Biochemist: The target is a bacterial PadR family transcriptional regulator: MAAVESDRLYGTLNLLVLQTLEQGRRHGLAILREIEAAATSLKIEEGALYPALHRLERDGCLEGEWGLSESRRRAKFYRLTDRGRQRLRGEVESWVDHTRAVAAVLGLELELAAGVSA

The starting minibinder is: SENETPEERYRRKVAEARPLMFPLLVLVAIGMLTKEQAEAEMKRLFRQAGISDEDFEKIKKEFLKELEEANQ

Structure prediction before any mutation:
Amino acid sequence: MAAVESDRLYGTLNLLVLQTLEQGRRHGLAILREIEAAATSLKIEEGALYPALHRLERDGCLEGEWGLSESRRRAKFYRLTDRGRQRLRGEVESWVDHTRAVAAVLGLELELAAGVSA
Amino acid sequence: SENETPEERYRRKVAEARPLMFPLLVLVAIGMLTKEQAEAEMKRLFRQAGISDEDFEKIKKEFLKELEEANQ
């Protein structure tokens, strides 16, 4: 399975990465751990994560800087830029719309308004 | 129609609702829904199909297992 297809299989990975970094800068393994902690059933491979980070950085949504991790090792930390925050808001809206569209096609009515207006 | 057996109705309803499980999981992961809210919504839909909460838990376990295998 090529790295490009890994991104297609986990097409939500941009959203998950951006949401994690909204709370503050993180190095790559911390991002991975936090995604897995937030959704204990999702398992994200490093081989899928780092291409997503590089793409988001290339697009101007993240900035990298070197620092010390919690284990006192040098690590590249990522933080959201203003463009990244804007991208995150759009991705969240798109996902909510997608979820409602899937429900509508299936003839189901979701009650998401109270829970998704956070 | 009465041509559909209970087992066939069950499988059809599971297949109809299952595509929402992943999108709802993502909404939980990004903090837009709590786990309880997502489960309540799915249970509501499955109850409309006559699927018990006990059967929902089995279906959820199967979905989560399939998701883990797909991530391998």

Where do they meet?

Structural biologist: The binder's first helix lies against target Thr12, Trp95, Thr99 and Val102. Its second helix meets the target loop around Leu108, and its third the loop around Leu42. Every structure and binding effect here is computed, not measured.

Biochemist: In the first round, does p.Ala17Phe bind better or worse than the start?

Structural biologist: Better; predicted binding improves. Binder Ala17, in the first helix, has no steady contact, whereas phenylalanine reaches target Leu106, plausibly burying more hydrophobic surface. Binder Glu41 loses its contacts with target Leu110 and Glu111. This becomes the running best.

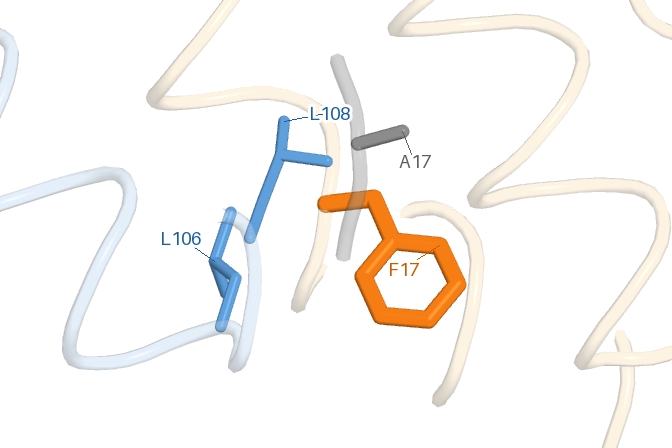
The p.Ala17Phe substitution near target Leu106 and Leu108, with the old side chain gray, the new orange and target residues blue. Dashes in these pictures mark polar contacts in a single prediction; the discussion ignores those that don't recur across predictions.

Biochemist: How does p.Pro19Glu/p.Met32Arg/p.Lys58Glu affect recognition?

Structural biologist: Predicted recognition improves, and all three carry forward. Binder Pro19 only grazes the target, while Glu19 forms a salt bridge and backbone hydrogen bond with target Arg8. In the binder's loop, Arg32 replaces methionine's glancing contacts, hydrogen-bonding to target Gln19 and resting on Val92. Binder position 58 makes no steady contact. The polar pairings may help, but none is isolated.

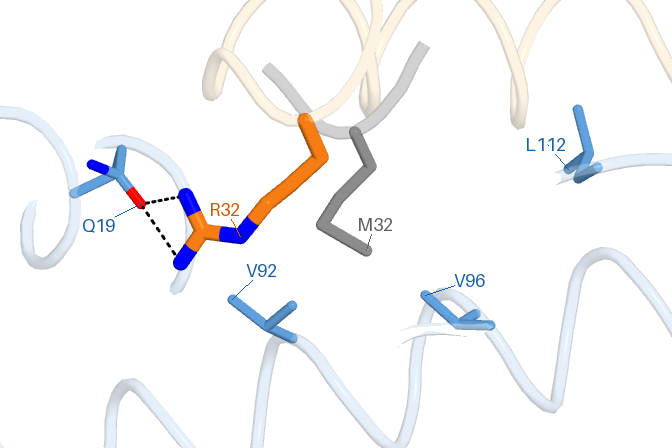
The p.Met32Arg substitution near target Gln19, Val92, Val96 and Leu112.

Biochemist: Would p.Leu33Val hurt the grip?

Structural biologist: No, binding is expected to hold steady. Either side chain in this binder loop meets target Leu112, so the smaller one apparently suffices. The running best keeps leucine.

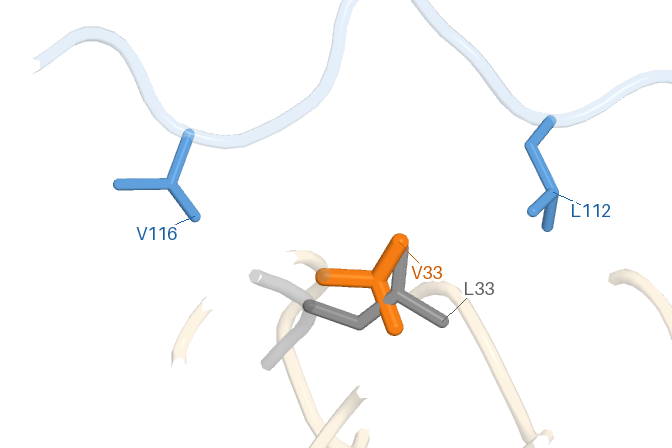
The p.Leu33Val substitution near target Leu112 and Val116.

Biochemist: Briefly, p.Ile30Phe and binding?

Structural biologist: It is predicted to impair it severely. Binder Ile30 fits against target Leu15 and Gln19; with phenylalanine, no reliable complex emerges. The rigid ring may be too bulky, and isoleucine stays.

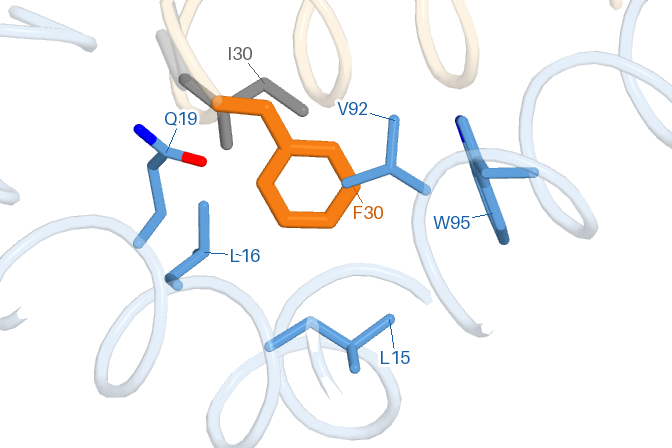
The p.Ile30Phe substitution near target Leu15, Gln19 and Val92.

Biochemist: Would you keep p.Arg44His or drop it?

Structural biologist: Drop it; modelled binding suffers. Arg44, in the binder's second helix, forms a salt bridge with target Glu111. Histidine, shorter and mostly uncharged, hardly reaches that residue, which probably explains the loss.

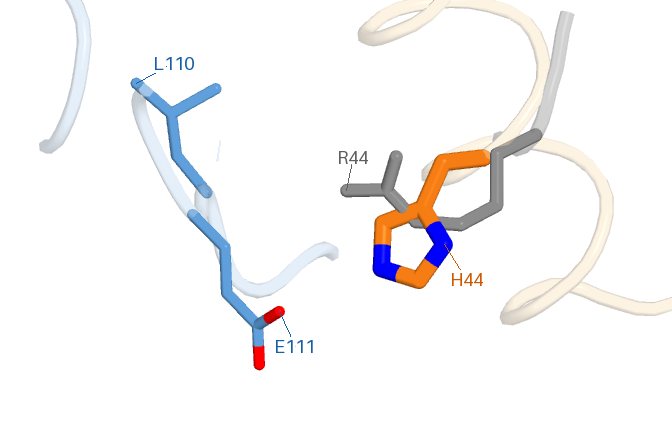
The p.Arg44His substitution near target Leu110 and Glu111.

Biochemist: Is p.Val26Trp better or worse than the running best?

Structural biologist: Far worse; predicted binding drops sharply. Binder Val26 sits against target Trp95, and the variant cannot be placed with confidence. There is probably no room for another indole ring, so valine stays.

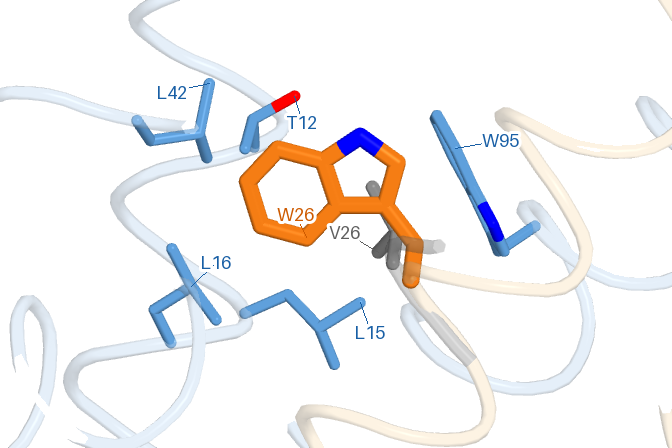
The p.Val26Trp substitution near target Thr12, Leu15 and Trp95.

Biochemist: What does p.Pro23His/p.Gly31Lys/p.Lys65Arg do to recognition?

Structural biologist: Predicted recognition looks essentially the same. Binder His23 retains proline's contacts with target Trp95 and Thr99, adds His98 and Val102, and hydrogen-bonds to Thr99. Binder Lys31 only brushes target Gln23, and position 65 has no steady partner. Binder Glu19 loses its backbone bond to target Arg8, perhaps offsetting the gains. The running best stands.

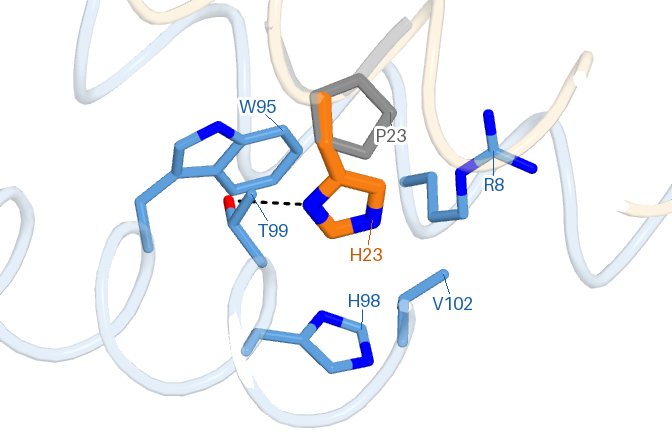
The p.Pro23His substitution near target Trp95, His98, Thr99 and Val102.

Biochemist: Would p.Asn71Tyr weaken the hold?

Structural biologist: No, computed binding holds steady. Asn71, in the binder's third helix, bonds to the backbone of target Ser41 and touches Lys43. Tyrosine instead bonds to the backbone of target Glu5 and touches Ser6 and Leu9. It looks like an even trade and isn't adopted.

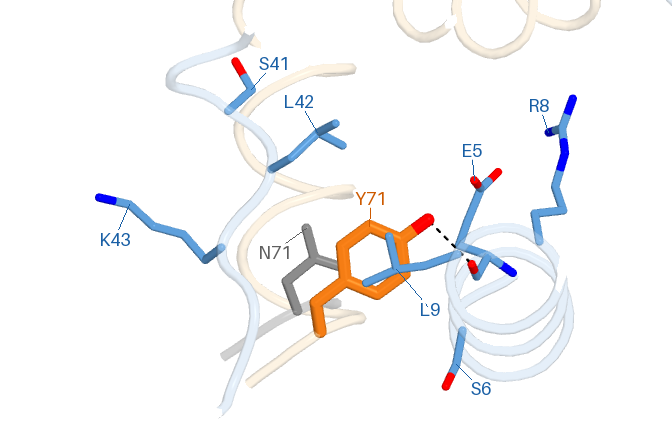
The p.Asn71Tyr substitution near target Glu5, Ser6, Leu9, Ser41 and Lys43.

Biochemist: In short, p.Leu24Lys/p.Glu41Pro/p.Leu64Pro and binding?

Structural biologist: A large predicted loss, with no dependable docking, so it is discarded. Binder Leu24 and Leu64 only skim the target, while Glu41 contacts target Leu110 and Glu111. Prolines could disrupt the second and third helices, and lysine could bury a charge, but their effects can't be separated.

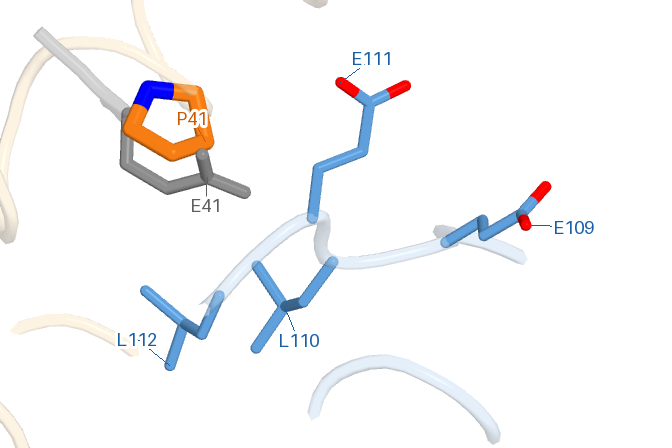
The p.Glu41Pro substitution, overlaid on the earlier design's pose, near target Leu110 and Glu111.

Biochemist: Keep or drop p.Pro23Tyr?

Structural biologist: Drop it; predicted binding suffers. Tyrosine retains proline's contacts, reaches target Val102 and hydrogen-bonds to His98. However, binder Glu19 loses its backbone bond to target Arg8, and binder Ala70 leaves target Ala2 and Glu5. The histidine variant shares most of those losses without a penalty, so the contacts don't fully explain this.

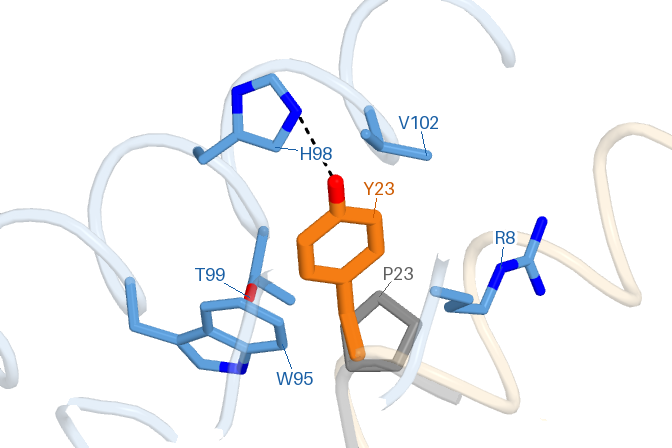
The p.Pro23Tyr substitution near target Arg8, Trp95, His98 and Val102.

Biochemist: Does p.Arg32Met/p.Leu64Val bind better or worse?

Structural biologist: Worse; modelled binding drops, and neither is retained. Binder Met32 touches target Val92 and Val116 but lacks arginine's hydrogen bond to Gln19. Binder Glu19's backbone bond also goes, while position 64 grazes target Ser41 either way. The lost polar contacts are a plausible cause, though valine's weaker helix preference could contribute.

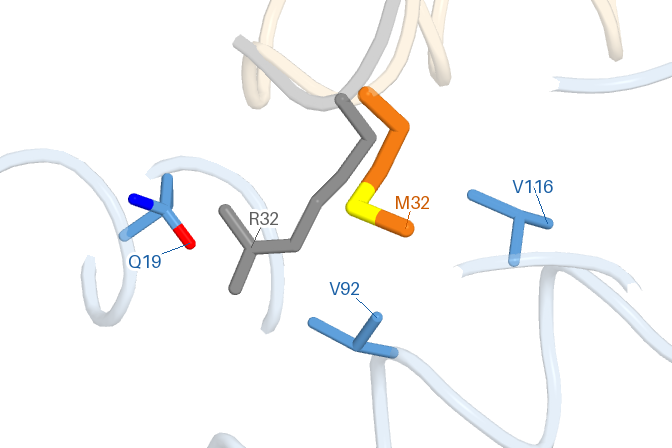
The p.Arg32Met substitution near target Gln19, Val92 and Val116.

Biochemist: How does recognition fare with p.Glu19Asp/p.Arg32Gly?

Structural biologist: It suffers badly in the prediction, leaving no convincing complex, so the running best stands. Aspartate may be too short to preserve binder Glu19's salt bridge with target Arg8, and glycine removes the side chain that meets target Gln19 and Val92. Either or both could be responsible.

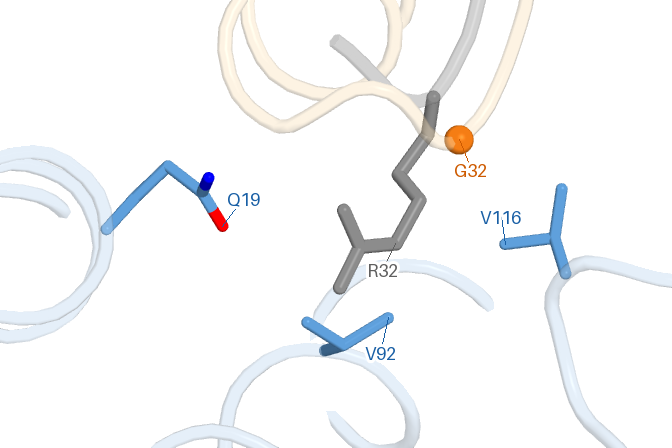
The p.Arg32Gly substitution near target Gln19, Val92 and Val116.

Biochemist: Would p.Leu20Tyr/p.Phe22Tyr/p.Glu68Asp hurt the grip?

Structural biologist: Yes, it is predicted to weaken binding greatly, and is set aside. Binder Leu20 lies on target Val102 and Ala103, binder Phe22 on target Arg8, Thr12 and Trp95, and binder Glu68 on target Ser41. The variant's placement is uncertain, so crowding or buried tyrosine hydroxyls are only possible explanations.

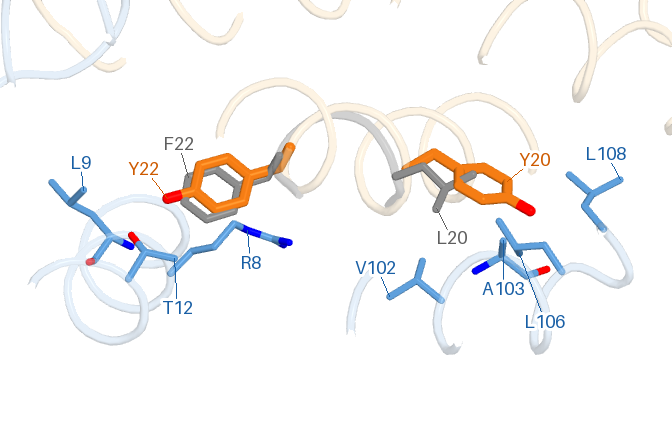
The p.Leu20Tyr/p.Phe22Tyr substitutions near target Arg8, Thr12, Val102 and Ala103.

Biochemist: Briefly, p.Pro23Arg/p.Leu45Met/p.Ala70Val?

Structural biologist: Essentially no predicted effect, so none carries forward. Binder Arg23 keeps proline's contacts and adds target His98, and binder Met45 extends from target Leu108 to Leu110. Binder Val70 keeps target Glu5 but loses Ala2, and binder Glu19's backbone bond disappears. Gains and losses may cancel.

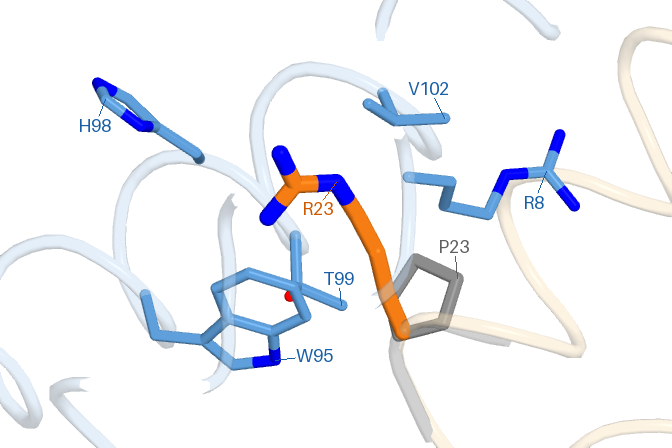
The p.Pro23Arg substitution near target Trp95, His98 and Thr99.

Biochemist: Would you keep p.Glu41Asp/p.Asn71Ser?

Structural biologist: Keep it; predicted binding improves, making this the running best. Binder position 41 shifts from target Leu110 and Glu111 to Leu108. Binder Ser71 bonds to the backbone of target Lys43 instead of Ser41. Among other shifts, binder Leu24 gains target Leu110, and binder Arg32 makes a backbone-to-backbone bond with target Ala113. This round alone can't divide the credit.

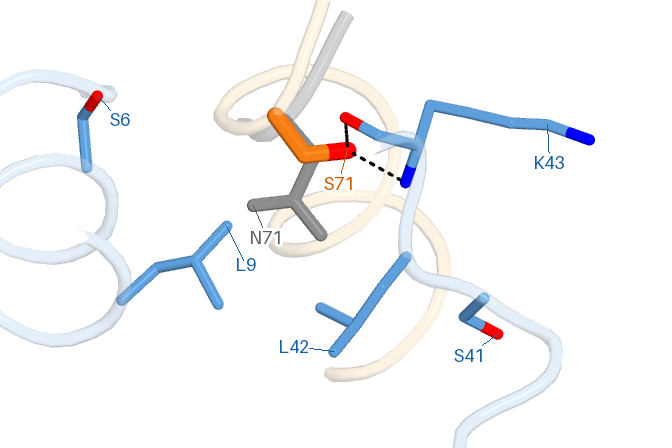
The p.Asn71Ser substitution near target Ser41, Leu42 and Lys43.

Biochemist: Is the reversion p.Asp41Glu better or worse?

Structural biologist: Worse; computed binding drops. Glutamate trades target Leu108 for Leu110 and Glu111, regaining its backbone bond, while binder Leu24 loses target Leu110 and binder Leu20 loses target Leu106. With binder Ser71 unchanged, this isolates a benefit of Asp41, which stays. The shorter acid may allow closer hydrophobic packing or reduce repulsion from target Glu111.

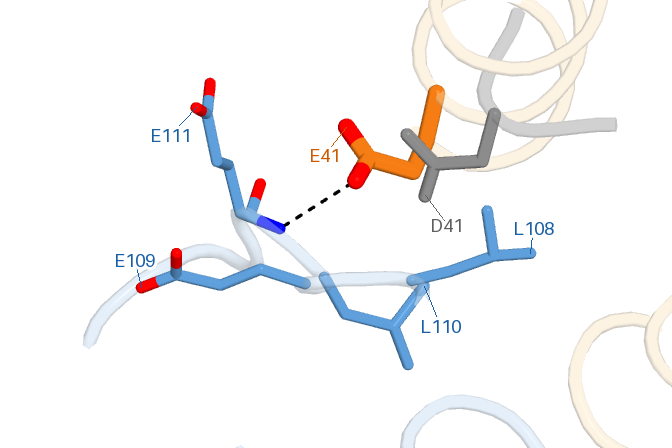
The p.Asp41Glu substitution near target Leu108, Leu110 and Glu111.

Biochemist: What is the effect of p.Val14Leu on recognition?

Structural biologist: Predicted recognition suffers, so valine remains. Neither side chain at this first-helix position steadily touches the target. Binder Glu19 loses its backbone bond to target Arg8, yet binder Glu16 and Leu45 gain packing. The effect seems indirect, and the contacts leave it unexplained.

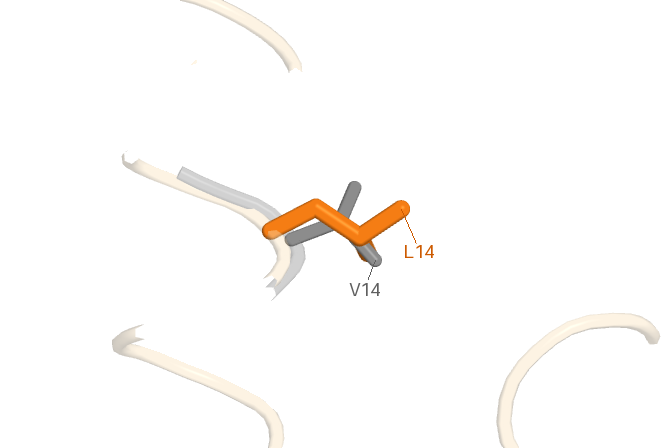
The p.Val14Leu substitution, with no target residue close enough to draw.

Biochemist: Would p.Leu20Met/p.Ile30Gln/p.Leu67Arg loosen the hold?

Structural biologist: Yes, modelled binding falls steeply, with no trustworthy arrangement, and the variant is dropped. Binder Leu20 contacts target Val102, Ala103 and Leu106; binder Ile30 contacts target Leu15, Gln19 and Val92; binder Leu67 contacts target Leu42. Glutamine and arginine probably suit these largely nonpolar surfaces poorly, but no single substitution can be blamed.

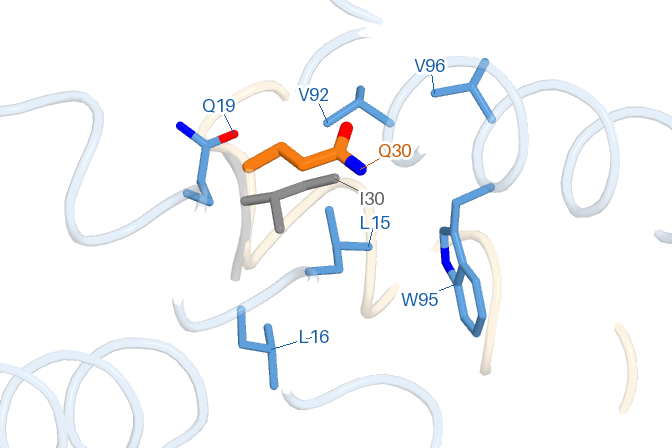
The p.Ile30Gln substitution, overlaid on the earlier design's pose, near target Leu15, Gln19 and Val92.

Biochemist: And p.Leu20Arg and binding?

Structural biologist: It is predicted to impair it drastically, and no credible complex forms. Arginine would put a long, charged side chain on the hydrophobic patch of target Val102, Ala103 and Leu106, probably shedding water without compensation. Leucine stays.

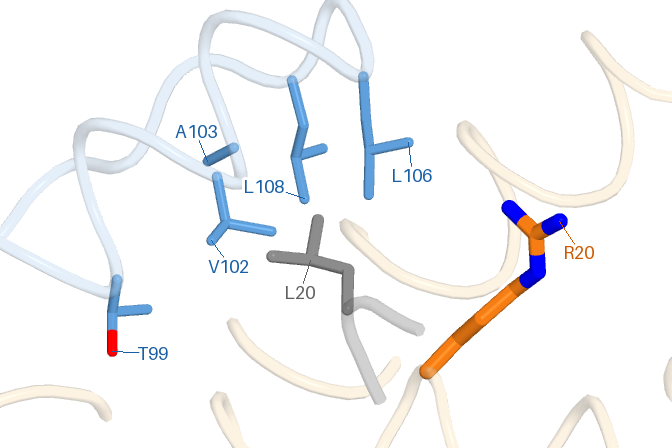
The p.Leu20Arg substitution near target Val102, Ala103 and Leu106.

Biochemist: Which design is best overall?

Structural biologist: The one carrying p.Ala17Phe/p.Pro19Glu/p.Met32Arg/p.Glu41Asp/p.Lys58Glu/p.Asn71Ser. It is predicted to bind far better than the start, with a confidently modelled interface. Its sequence is: SENETPEERYRRKVAEFRELMFPLLVLVAIGRLTKEQAEADMKRLFRQAGISDEDFEEIKKEFLKELEEASQ

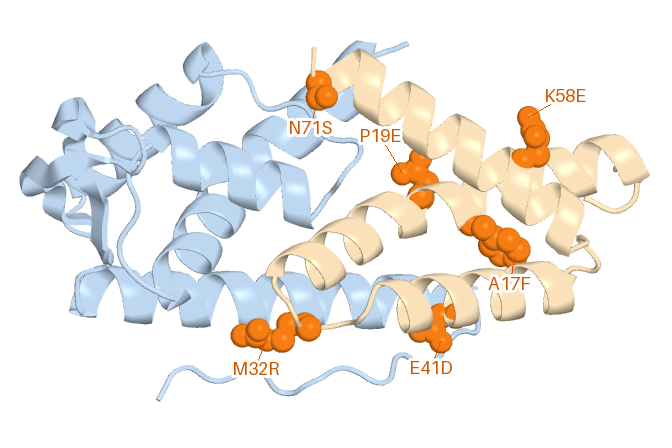
The whole final complex, with the target pale blue, the binder pale orange and side chains that differ from the start as orange spheres.

Biochemist: So what does this target want from a binder?

Structural biologist: The predictions favor a closely fitted hydrophobic face on the first helix. Binder Phe17 and Leu20 cover the patch around target Leu106; binder Phe22, Pro23, Val26 and Leu27 gather around target Trp95; and binder Ile30 meets target Leu15 and Val92. An aromatic ring helps at binder position 17, whereas 20, 26 and 30 do best with their aliphatic side chains.

Around that face, they favor binder Asp41 over glutamate, and Arg44 over histidine. Binder Glu19 paired with target Arg8, binder Arg32 in the loop, and binder Ser71 against target Lys43 belong to favored combinations, though their individual shares are unresolved. Binder positions 33 and 71 tolerate some variation.

They argue against large rings at binder positions 26 and 30, arginine at 20, tyrosine at 23 and leucine at 14, and less certainly against prolines inside the second and third helices. Extra contacts alone don't improve predicted binding, as position 23 shows; size and polarity appear to matter more.